# An antibody Fv against the peptidase domain of LktB

The surface this antibody covers is a stretch of β-sheet, flanked by helices and loops, where hydrophobic side chains lie alongside charged ones. It belongs to the peptidase C39 domain of LktB, the leukotoxin translocation ATP-binding protein of *Mannheimia haemolytica*. Every structure and outcome we will discuss is a computational prediction about the interface, and none is measured.

Here is the target: MEANHQRNDLGLVALTMLAQYHNISLNPEEIKHKFDLDGKGLSLTSWLLAAKSLALKAKHIKKEISRLHLVNLPALVWQDNGKHFLLVKVDTDNNRYLTYNLEQDAPQILSQDEFEACYQGQLILV

And here is the starting Fv: VH: QVQLVQSGAEVKKPGASVKVSCKASGYTFLGKFINWVRQAPGQGLEWMGEIYPFYNIIYYDEKFQGRVTMTRDTSISTAYMELSRLRSDDTAVYYCARGINYLGEGFDYWGQGTTVTVSS VL: DIQMTQSPSFLSASVGDRVTITCRASQSNERLLAWYQQKPEKAPKRLIYKASTLHSGVPSRFSGSGSGTEFTLTISSLQPEDFATYYCQQSGLVTKTFGQGTKLEIK

Backbone model:
């Protein structure tokens, strides 16, 4: 299978997974062709447009770490460097975060220091 | 309305395995944890592990590590718990229960229980 | 691992009595605690979560309090249907731990 999955476009990986979660079939190559305008992966704007084209209701928000326990989870953590991941559970009392690493295709529990080192305050809710 | 419906009672011999199913309905199966809890006759509740079906995130209690396998089939909204190398003290009622993505909330919905009897 | 210890293990009481059951955690877990009622031959039913929030449909005679290492479940005036076994549960990020249970019997 030569679908451009995605070696480095974790936005497309996340969109594919979220579409599947909502029982929406998509062709990753078609999405890439339509929305990856510069060939460097989906920008935030292109990601939201792609989601809209699939009838997924997606909302980009900014949220402080101290308020993550109030967010509808799971949520996509958007990273400007393209290393997006999923936030699954938050334990603000014990400063631990259950995440899903999209690049490694595996869950991770992050400490406060580890989470702060990468979290830039941006989420996509679907 | 949320429901968790479990497979029927099982009688097994020592050394065998048992696989209990838990079919979910009334909510988005992929989006909630399924927990497995057992209760031996006259005893308390004992947590065995959890699975998050969307990402297949699985954690087992240390006591059961190596004997329990939790799986799911997302196409039929069903979770499974398999316990191998059964002993007589594995005789218990086995429950599935729904957990959510927030701490301190426990398990809001439970299956009806599956009685597993291990005898020679 | 956090261990949860309930007291008392048995409680004999009359209809109309006020009853208190205590659950102690081996480590502080803030309000990460739920309470369950279980009747014979039935699955447990959640009564209280986050230490003090009443599950929908649970009668107001049930209340929960506490934080850190000590938590209580109170039934302000026992009714006949309240005779059951009660469990506390610490519900953390991944690991869950039940107390050993408190059997509440009619006197």

Numbering runs sequentially along each chain. Antibody residues are always labelled heavy or light, and the others belong to the target. Each round mutates the best design so far, which we call the reference.

## Light-chain contacts and the Tyr21 helix

Round 1 introduces light E30Y/L93I, and predicted affinity is far lower. In the starting design, light Glu30 in CDR-L1 rests against target Asp93. Light Leu93 in CDR-L3 lies across Lys89, Arg96, Leu98 and Ile109, with its backbone hydrogen-bonded to Lys89. The mutant cannot be placed reliably on the target, so we have no new contacts to explain the loss.

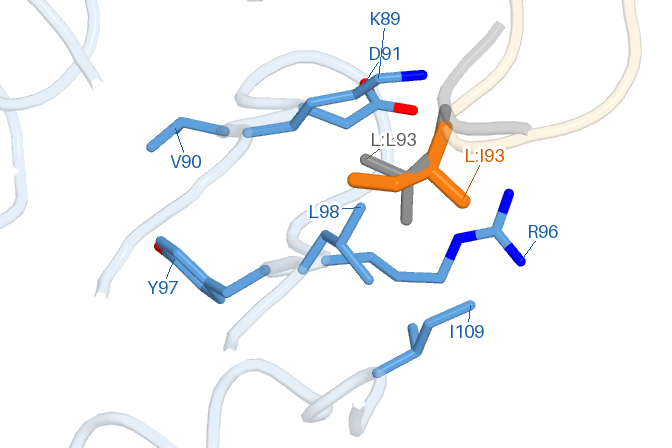
Light L93I near target Lys89, Arg96, Leu98 and Ile109, with the old side chain gray, the new one orange and the target's residues blue. The close-ups each come from a single predicted structure, whose polar contacts are dashed; a bond that most other predictions lack is treated as absent in the text.

Round 2 tries heavy T28V/N101D. Predicted binding is greatly reduced. Heavy Thr28 in CDR-H1 normally touches target Tyr21, while heavy Asn101 in CDR-H3 meets Leu73 and hydrogen-bonds to the Val88 backbone. Again no trustworthy complex emerges. Either the missing hydroxyl or the new negative charge could be responsible.

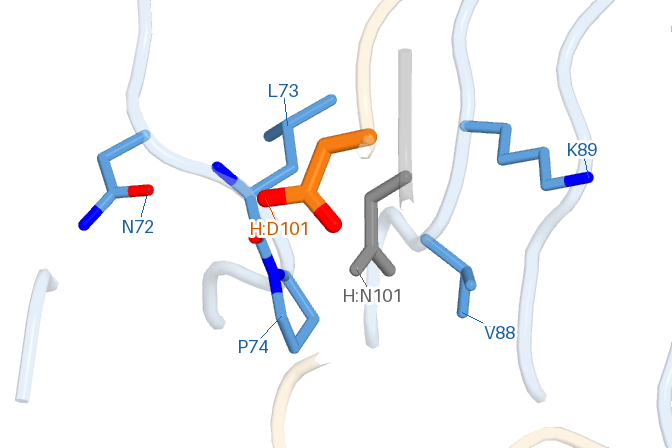
Heavy N101D beside target Leu73, Val88 and Lys89.

Round 3 makes heavy T28I alone, and predicted affinity is much lower. The threonine sat against target Tyr21, but with isoleucine the binding orientation becomes uncertain. This spot may prefer a small polar side chain, which would also fit the valine result. The starting design remains our reference.

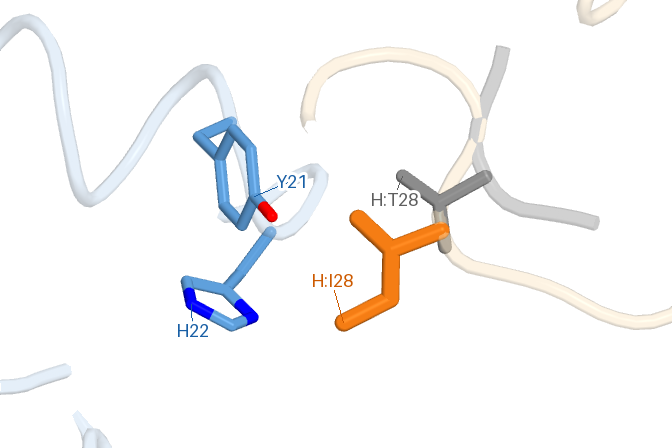
Heavy T28I next to target Tyr21 and His22.

## The hydrophobic patch around Val88

Round 4 combines heavy F54L/Y55F/Y102R. Predicted affinity is far higher, and this becomes the reference. In CDR-H2, heavy Leu54 keeps target Tyr21 but lets go of Met17. Heavy Phe55 retains Met17, Leu86, Val88 and Tyr100 and adds Pro74. Heavy Arg102 trades the tyrosine's hydrogen bonds to the Val71 and Leu73 backbone for bonds to Asn72 and the backbone of His69 and Leu70. Removing a hydroxyl from a greasy patch plausibly helps, though we cannot divide the credit.

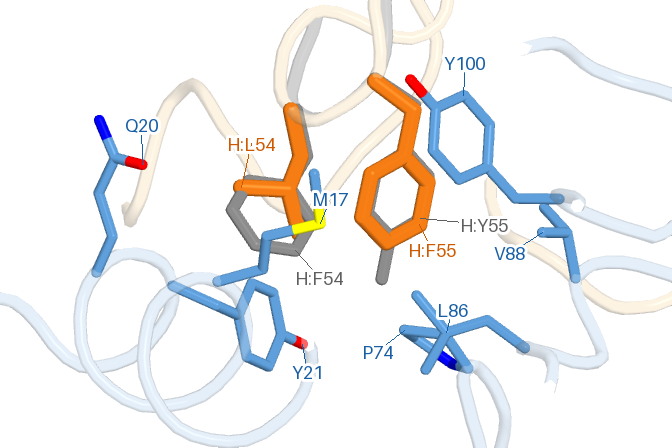
Heavy F54L/Y55F among target Met17, Tyr21, Pro74, Leu86, Val88 and Tyr100.

In round 5, heavy N101T leaves predicted binding essentially unchanged. The hydrogen bond moves from the backbone of target Val88 to that of Leu73, and threonine lies against both residues. One small polar group seems able to stand in for another. We keep the asparagine.

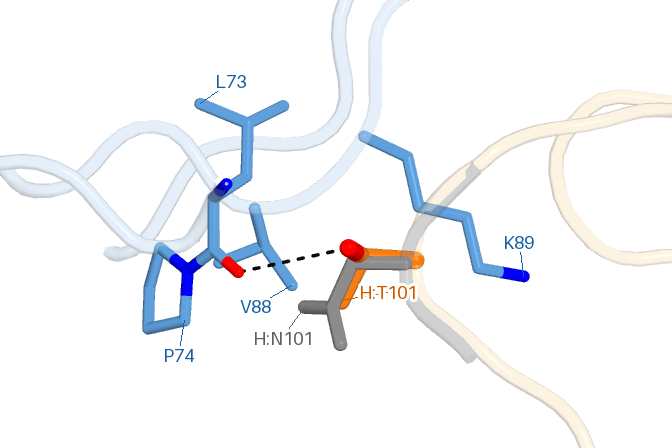
Heavy N101T with target Leu73, Pro74 and Val88.

Round 6 joins heavy Y52F to light G92S/L93I, with about the same predicted affinity. Heavy Phe52 adds target Pro74 to the existing Val88 contact, and light Ser92 finds no lasting partner. Light Ile93 preserves the backbone bond to Lys89 but withdraws from Val90, Asp91 and Tyr97. Gains and losses may cancel, and the reference stands.

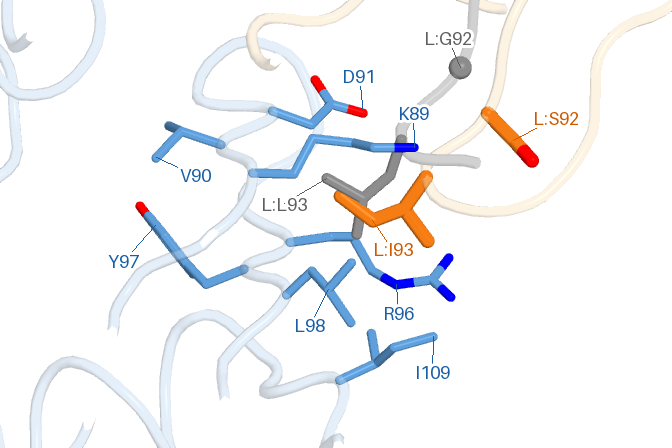
Light G92S/L93I facing target Lys89, Asp91, Arg96 and Leu98.

Round 7 is heavy F55L. Predicted binding is improved, and we carry the leucine forward. It holds target Met17, Leu86 and Tyr100 while giving up the ring's contacts with Pro74 and Val88. Touching more of the target is evidently no guarantee of a better result. Perhaps a smaller aliphatic side chain fits this patch with less crowding.

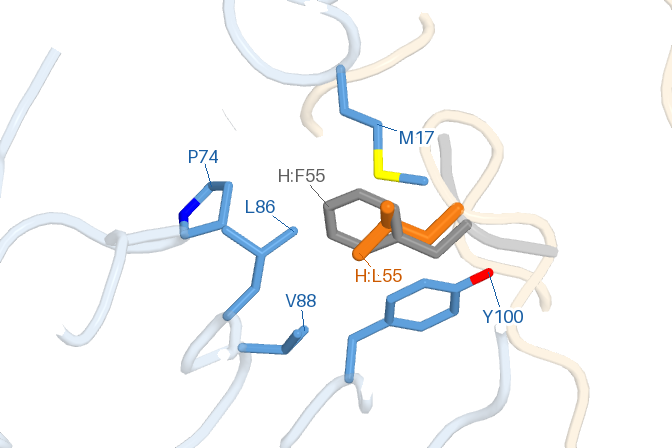
Heavy F55L against target Met17, Leu86, Val88 and Tyr100.

## The Lys89 strand and neighbouring loops

Round 8 brings heavy G31W/Y59L/L103N, and predicted affinity is far lower. Heavy Trp31 hydrogen-bonds to the backbone of target Tyr21, a residue the glycine only grazed, and heavy Asn103 adds bonds to Asp91 and the Val90 backbone. However, heavy Leu59 gives up the tyrosine's packing against Leu98 and Ile109, and light Leu93 loses its backbone bond to Lys89. The new hydrogen bonds apparently cannot make up for a disturbed fit on the sheet.

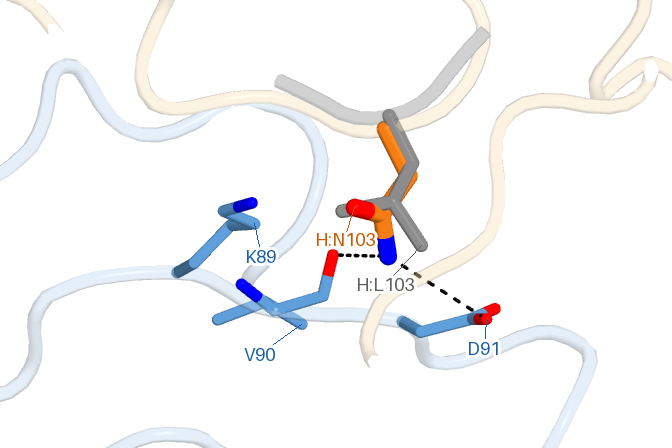
Heavy L103N alongside target Lys89, Val90 and Asp91.

With heavy R102Y in round 9, predicted binding is about the same. In the current reference, the arginine only brushes target His69 and Asn72. Tyrosine recovers its packing on Leu73 and its bonds to the Val71 and Leu73 backbone, yet these bring no clear advantage, so the arginine stays.

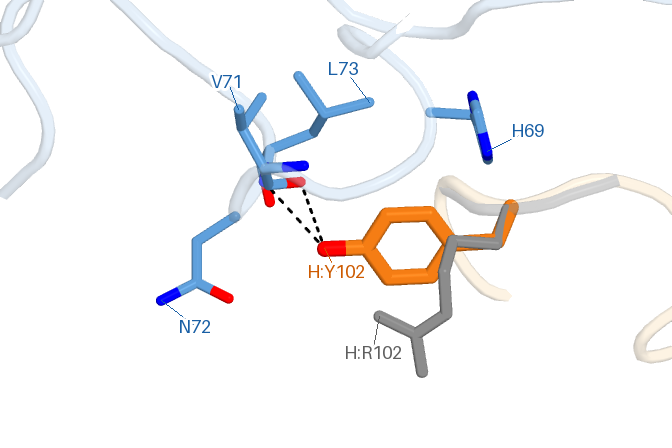
Heavy R102Y near target His69, Val71, Asn72 and Leu73.

Round 10 makes heavy F33D/E50K. Predicted binding is sharply reduced. In the reference, heavy Phe33 covers target Val88 and Lys89, and heavy Glu50 forms a salt bridge to that lysine. The mutant has no dependable placement. An acid beside a valine and a lysine facing a lysine are both likely to be costly, but this round cannot separate them.

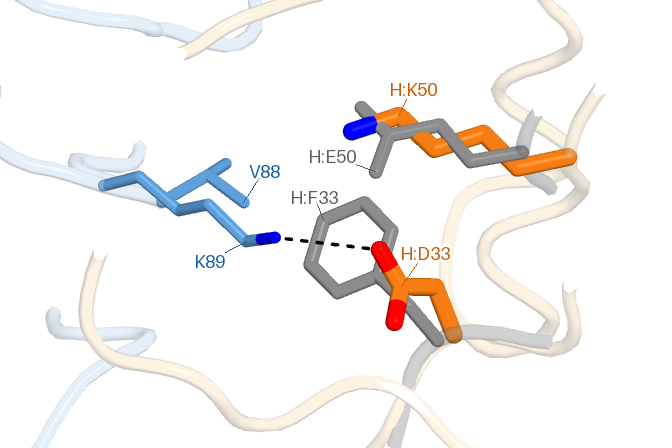
Heavy F33D/E50K opposite target Val88 and Lys89.

Round 11 pairs heavy N101F with light E30Q/L93W, giving much lower predicted affinity. Heavy Phe101 lies against target Asn72 and Leu73 but lacks the asparagine's bond to Val88, and heavy Leu103 slips off Lys89. Light Gln30 still touches Asp93, while light Trp93 extends to Val90 and Asp91. The lost hydrogen bond or the bulk of either ring could account for the result.

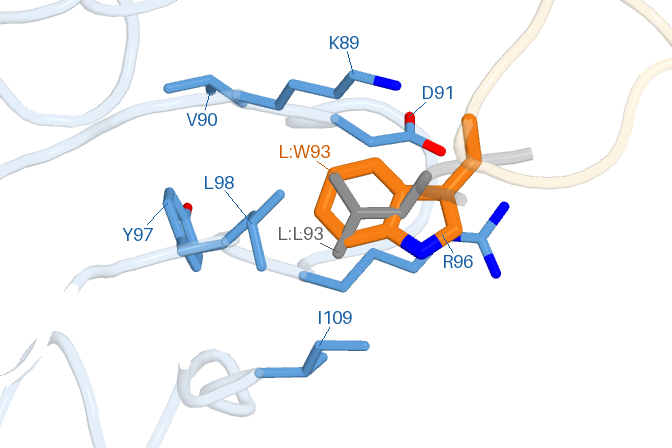
Light L93W over target Lys89, Asp91, Arg96, Leu98 and Ile109.

In round 12 we have heavy N56G/L103S with light E30Y, and predicted binding is effectively unchanged. Heavy position 56 has no stable contact before or after. Heavy Ser103 exchanges packing on target Lys89 for a main-chain bond with Val90, and light Tyr30 reaches Asn94 as well as Asp93. The heavy Glu50 salt bridge disappears, so its loss seems tolerable in this setting. None of these mutations is kept.

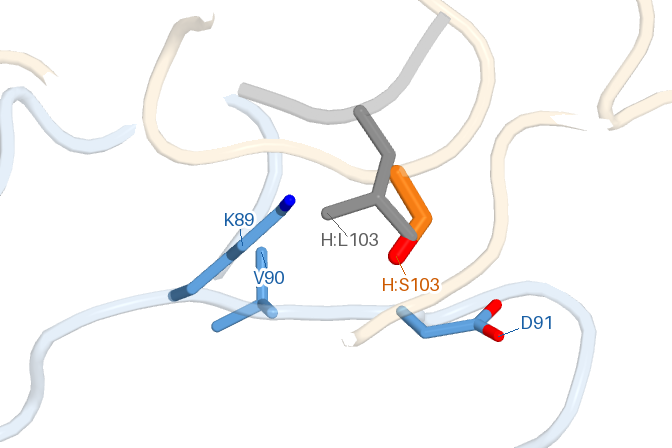
Heavy L103S beside target Lys89, Val90 and Asp91.

Round 13 tries heavy I100T/R102Y. Predicted affinity is slightly higher, and both mutations enter the reference. Heavy Tyr102 again replaces the arginine's glancing contacts with bonds to the backbone of target Val71 and Leu73. Heavy Thr100 just reaches Lys89, where isoleucine had no consistent partner. Since the tyrosine alone was neutral, the threonine probably contributes, by itself or together with it, though so faint a contact hardly explains how.

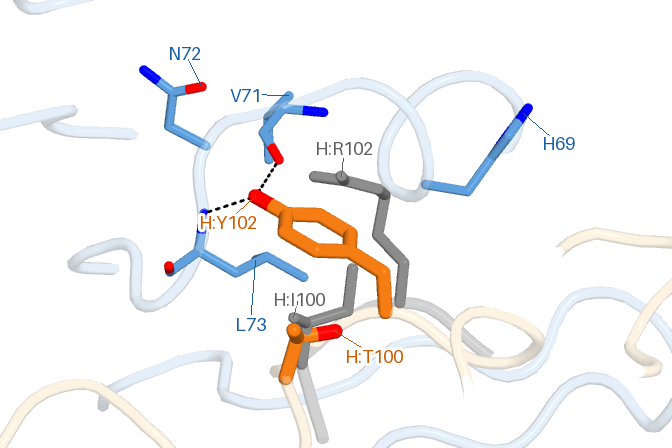
Heavy I100T/R102Y with target His69, Val71, Asn72 and Leu73.

Round 14, heavy L103A with light E30G, leaves predicted affinity about level. Heavy Ala103 loses target Lys89, keeps Asp91 and pairs its backbone with Val90. Light Gly30 removes an acid from beside Asp93, but the backbone bond to that residue goes too. Each mutation looks like a trade, and the reference holds.

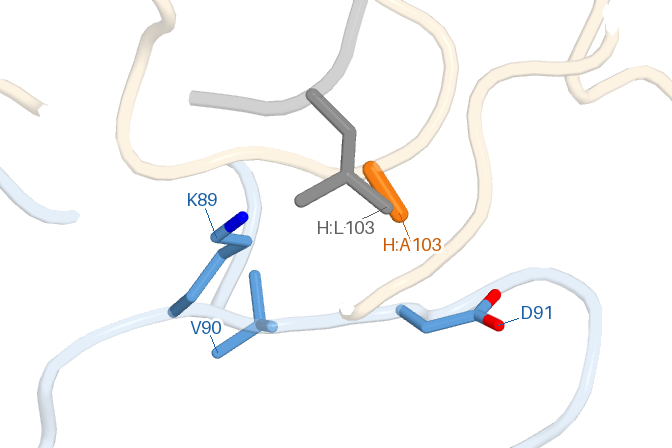
Heavy L103A next to target Lys89, Val90 and Asp91.

## Around the rim and across the sheet

Round 15 introduces heavy L30I/G31L and light S28R, and predicted binding is reduced. Heavy Ile30 keeps target Tyr21 but loses Gln20. Heavy Leu31 lacks even the glycine's faint touch on Tyr21, and light position 28 still makes no lasting contact. Both variants that enlarge heavy Gly31 have fared worse, which hints at limited room, although each carried other mutations.

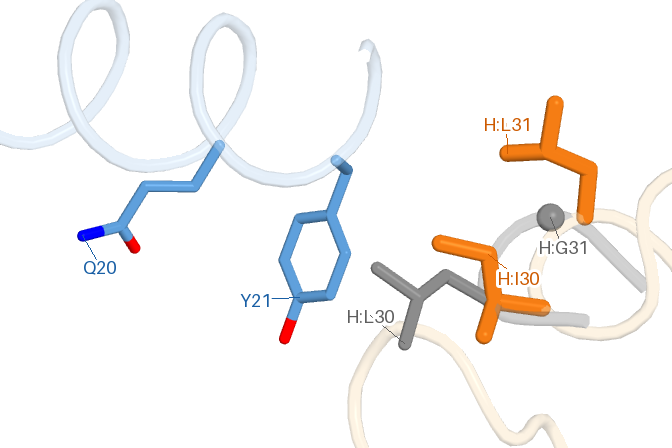
Heavy L30I/G31L near target Gln20 and Tyr21.

For round 16, heavy L30Y with light G92R, predicted binding shows no real change. Heavy Tyr30 hydrogen-bonds to target Gln20 but leaves Tyr21. Light Arg92 reaches Asn94, where the glycine only skimmed Asp91. Such polar contacts may gain little over contact with water, and we keep the reference.

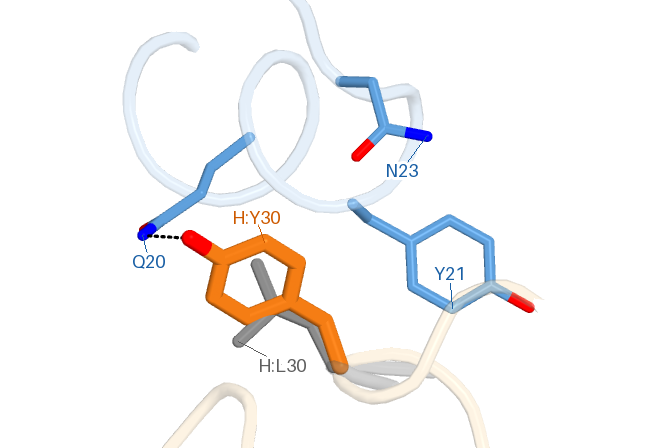
Heavy L30Y beside target Gln20, Tyr21 and Asn23.

Round 17 combines heavy N101E/L103S with light L93I. Predicted affinity stays roughly where it was, and nothing is carried forward. Heavy Glu101 remains on target Leu73 without the bond to Val88, and both it and heavy Ser103 make main-chain bonds with Val90. Light Ile93 keeps the Lys89 bond and most of the leucine's packing. An acid at heavy position 101 can therefore be accommodated, so charge alone is a doubtful explanation for round 2.

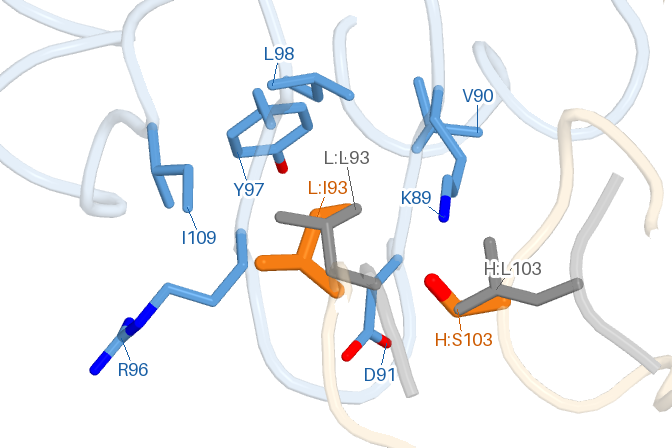
Light L93I and heavy L103S around target Lys89, Val90, Asp91 and Leu98.

Round 18 is heavy Y59W, and predicted binding is practically unchanged. This CDR-H2 tryptophan keeps target Ile109 but loses Leu98. Elsewhere, light Arg31 gains a salt bridge to Asp91 and contacts with Asp93, which may compensate. The tyrosine is retained.

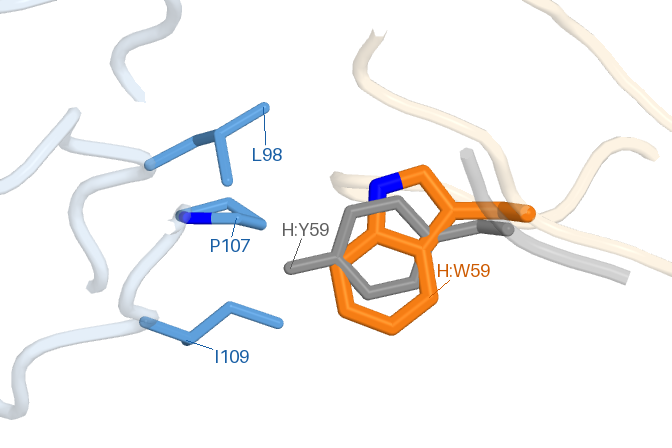
Heavy Y59W facing target Leu98, Pro107 and Ile109.

Round 19 makes light N29V/E30G/V94T, with predicted affinity much the same. Light positions 29 and 94 only graze the target before and after. Light Gly30 keeps the backbone bond to Asp93 while shedding the like charge, but light Leu93 loses Tyr97 and Ile109. Any relief from repulsion may be offset by that lost packing, and the reference stays.

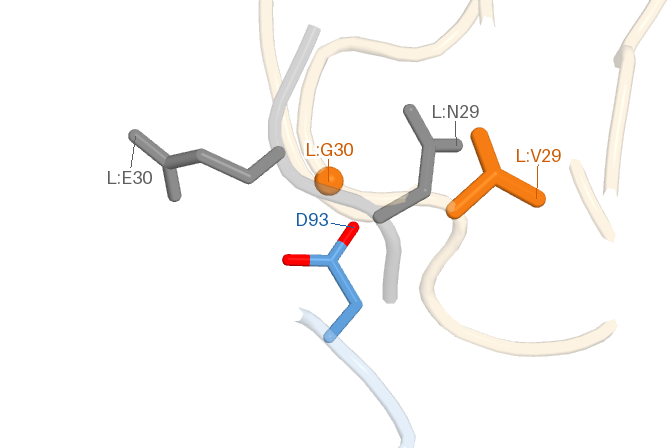
Light N29V/E30G near target Asp93.

## The whole interface

The best design is the one from round 13, with predicted affinity far higher than at the start. Its net mutations are heavy F54L/Y55L/I100T, since heavy position 102 has returned to tyrosine.

Its sequence is: VH: QVQLVQSGAEVKKPGASVKVSCKASGYTFLGKFINWVRQAPGQGLEWMGEIYPLLNIIYYDEKFQGRVTMTRDTSISTAYMELSRLRSDDTAVYYCARGTNYLGEGFDYWGQGTTVTVSS VL: DIQMTQSPSFLSASVGDRVTITCRASQSNERLLAWYQQKPEKAPKRLIYKASTLHSGVPSRFSGSGSGTEFTLTISSLQPEDFATYYCQQSGLVTKTFGQGTKLEIK

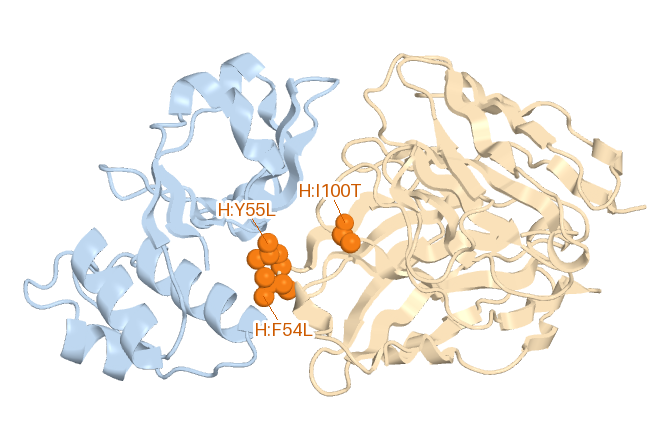
The whole final complex, with the target pale blue, the binder pale orange and the side chains of heavy F54L/Y55L/I100T as orange spheres.

So what does this target want? On the patch formed by target Met17, Tyr21, Leu86, Val88 and Tyr100, the predictions favor hydrophobic packing from CDR-H2. The clearest preference is leucine over phenylalanine at heavy position 55, alongside heavy Tyr52, Leu54 and Ile57. Near Tyr21, they favor keeping the small polar heavy Thr28 and, less certainly, heavy Gly31.

Around target Lys89, the favored arrangement has an aromatic ring at heavy position 33, an acid at heavy 50 and an aliphatic residue at light 93 whose backbone bonds to the lysine. An aromatic at heavy 59 covers nearby Ile109. In CDR-H3, a polar residue at heavy 101 and tyrosine at heavy 102 engage the target's backbone, with a slight preference for threonine at heavy 100. Heavy 103 and light 30 can accept varied side chains in the later references.

The predictions argue against a larger hydrophobic residue at heavy 28. From combined mutations only, they also caution against an acid at heavy 33 with a positive charge at heavy 50, bulk at heavy 31, and large rings at heavy 101 and light 93. Throughout, they favor side chains that fit the existing interface over ones that merely add contacts.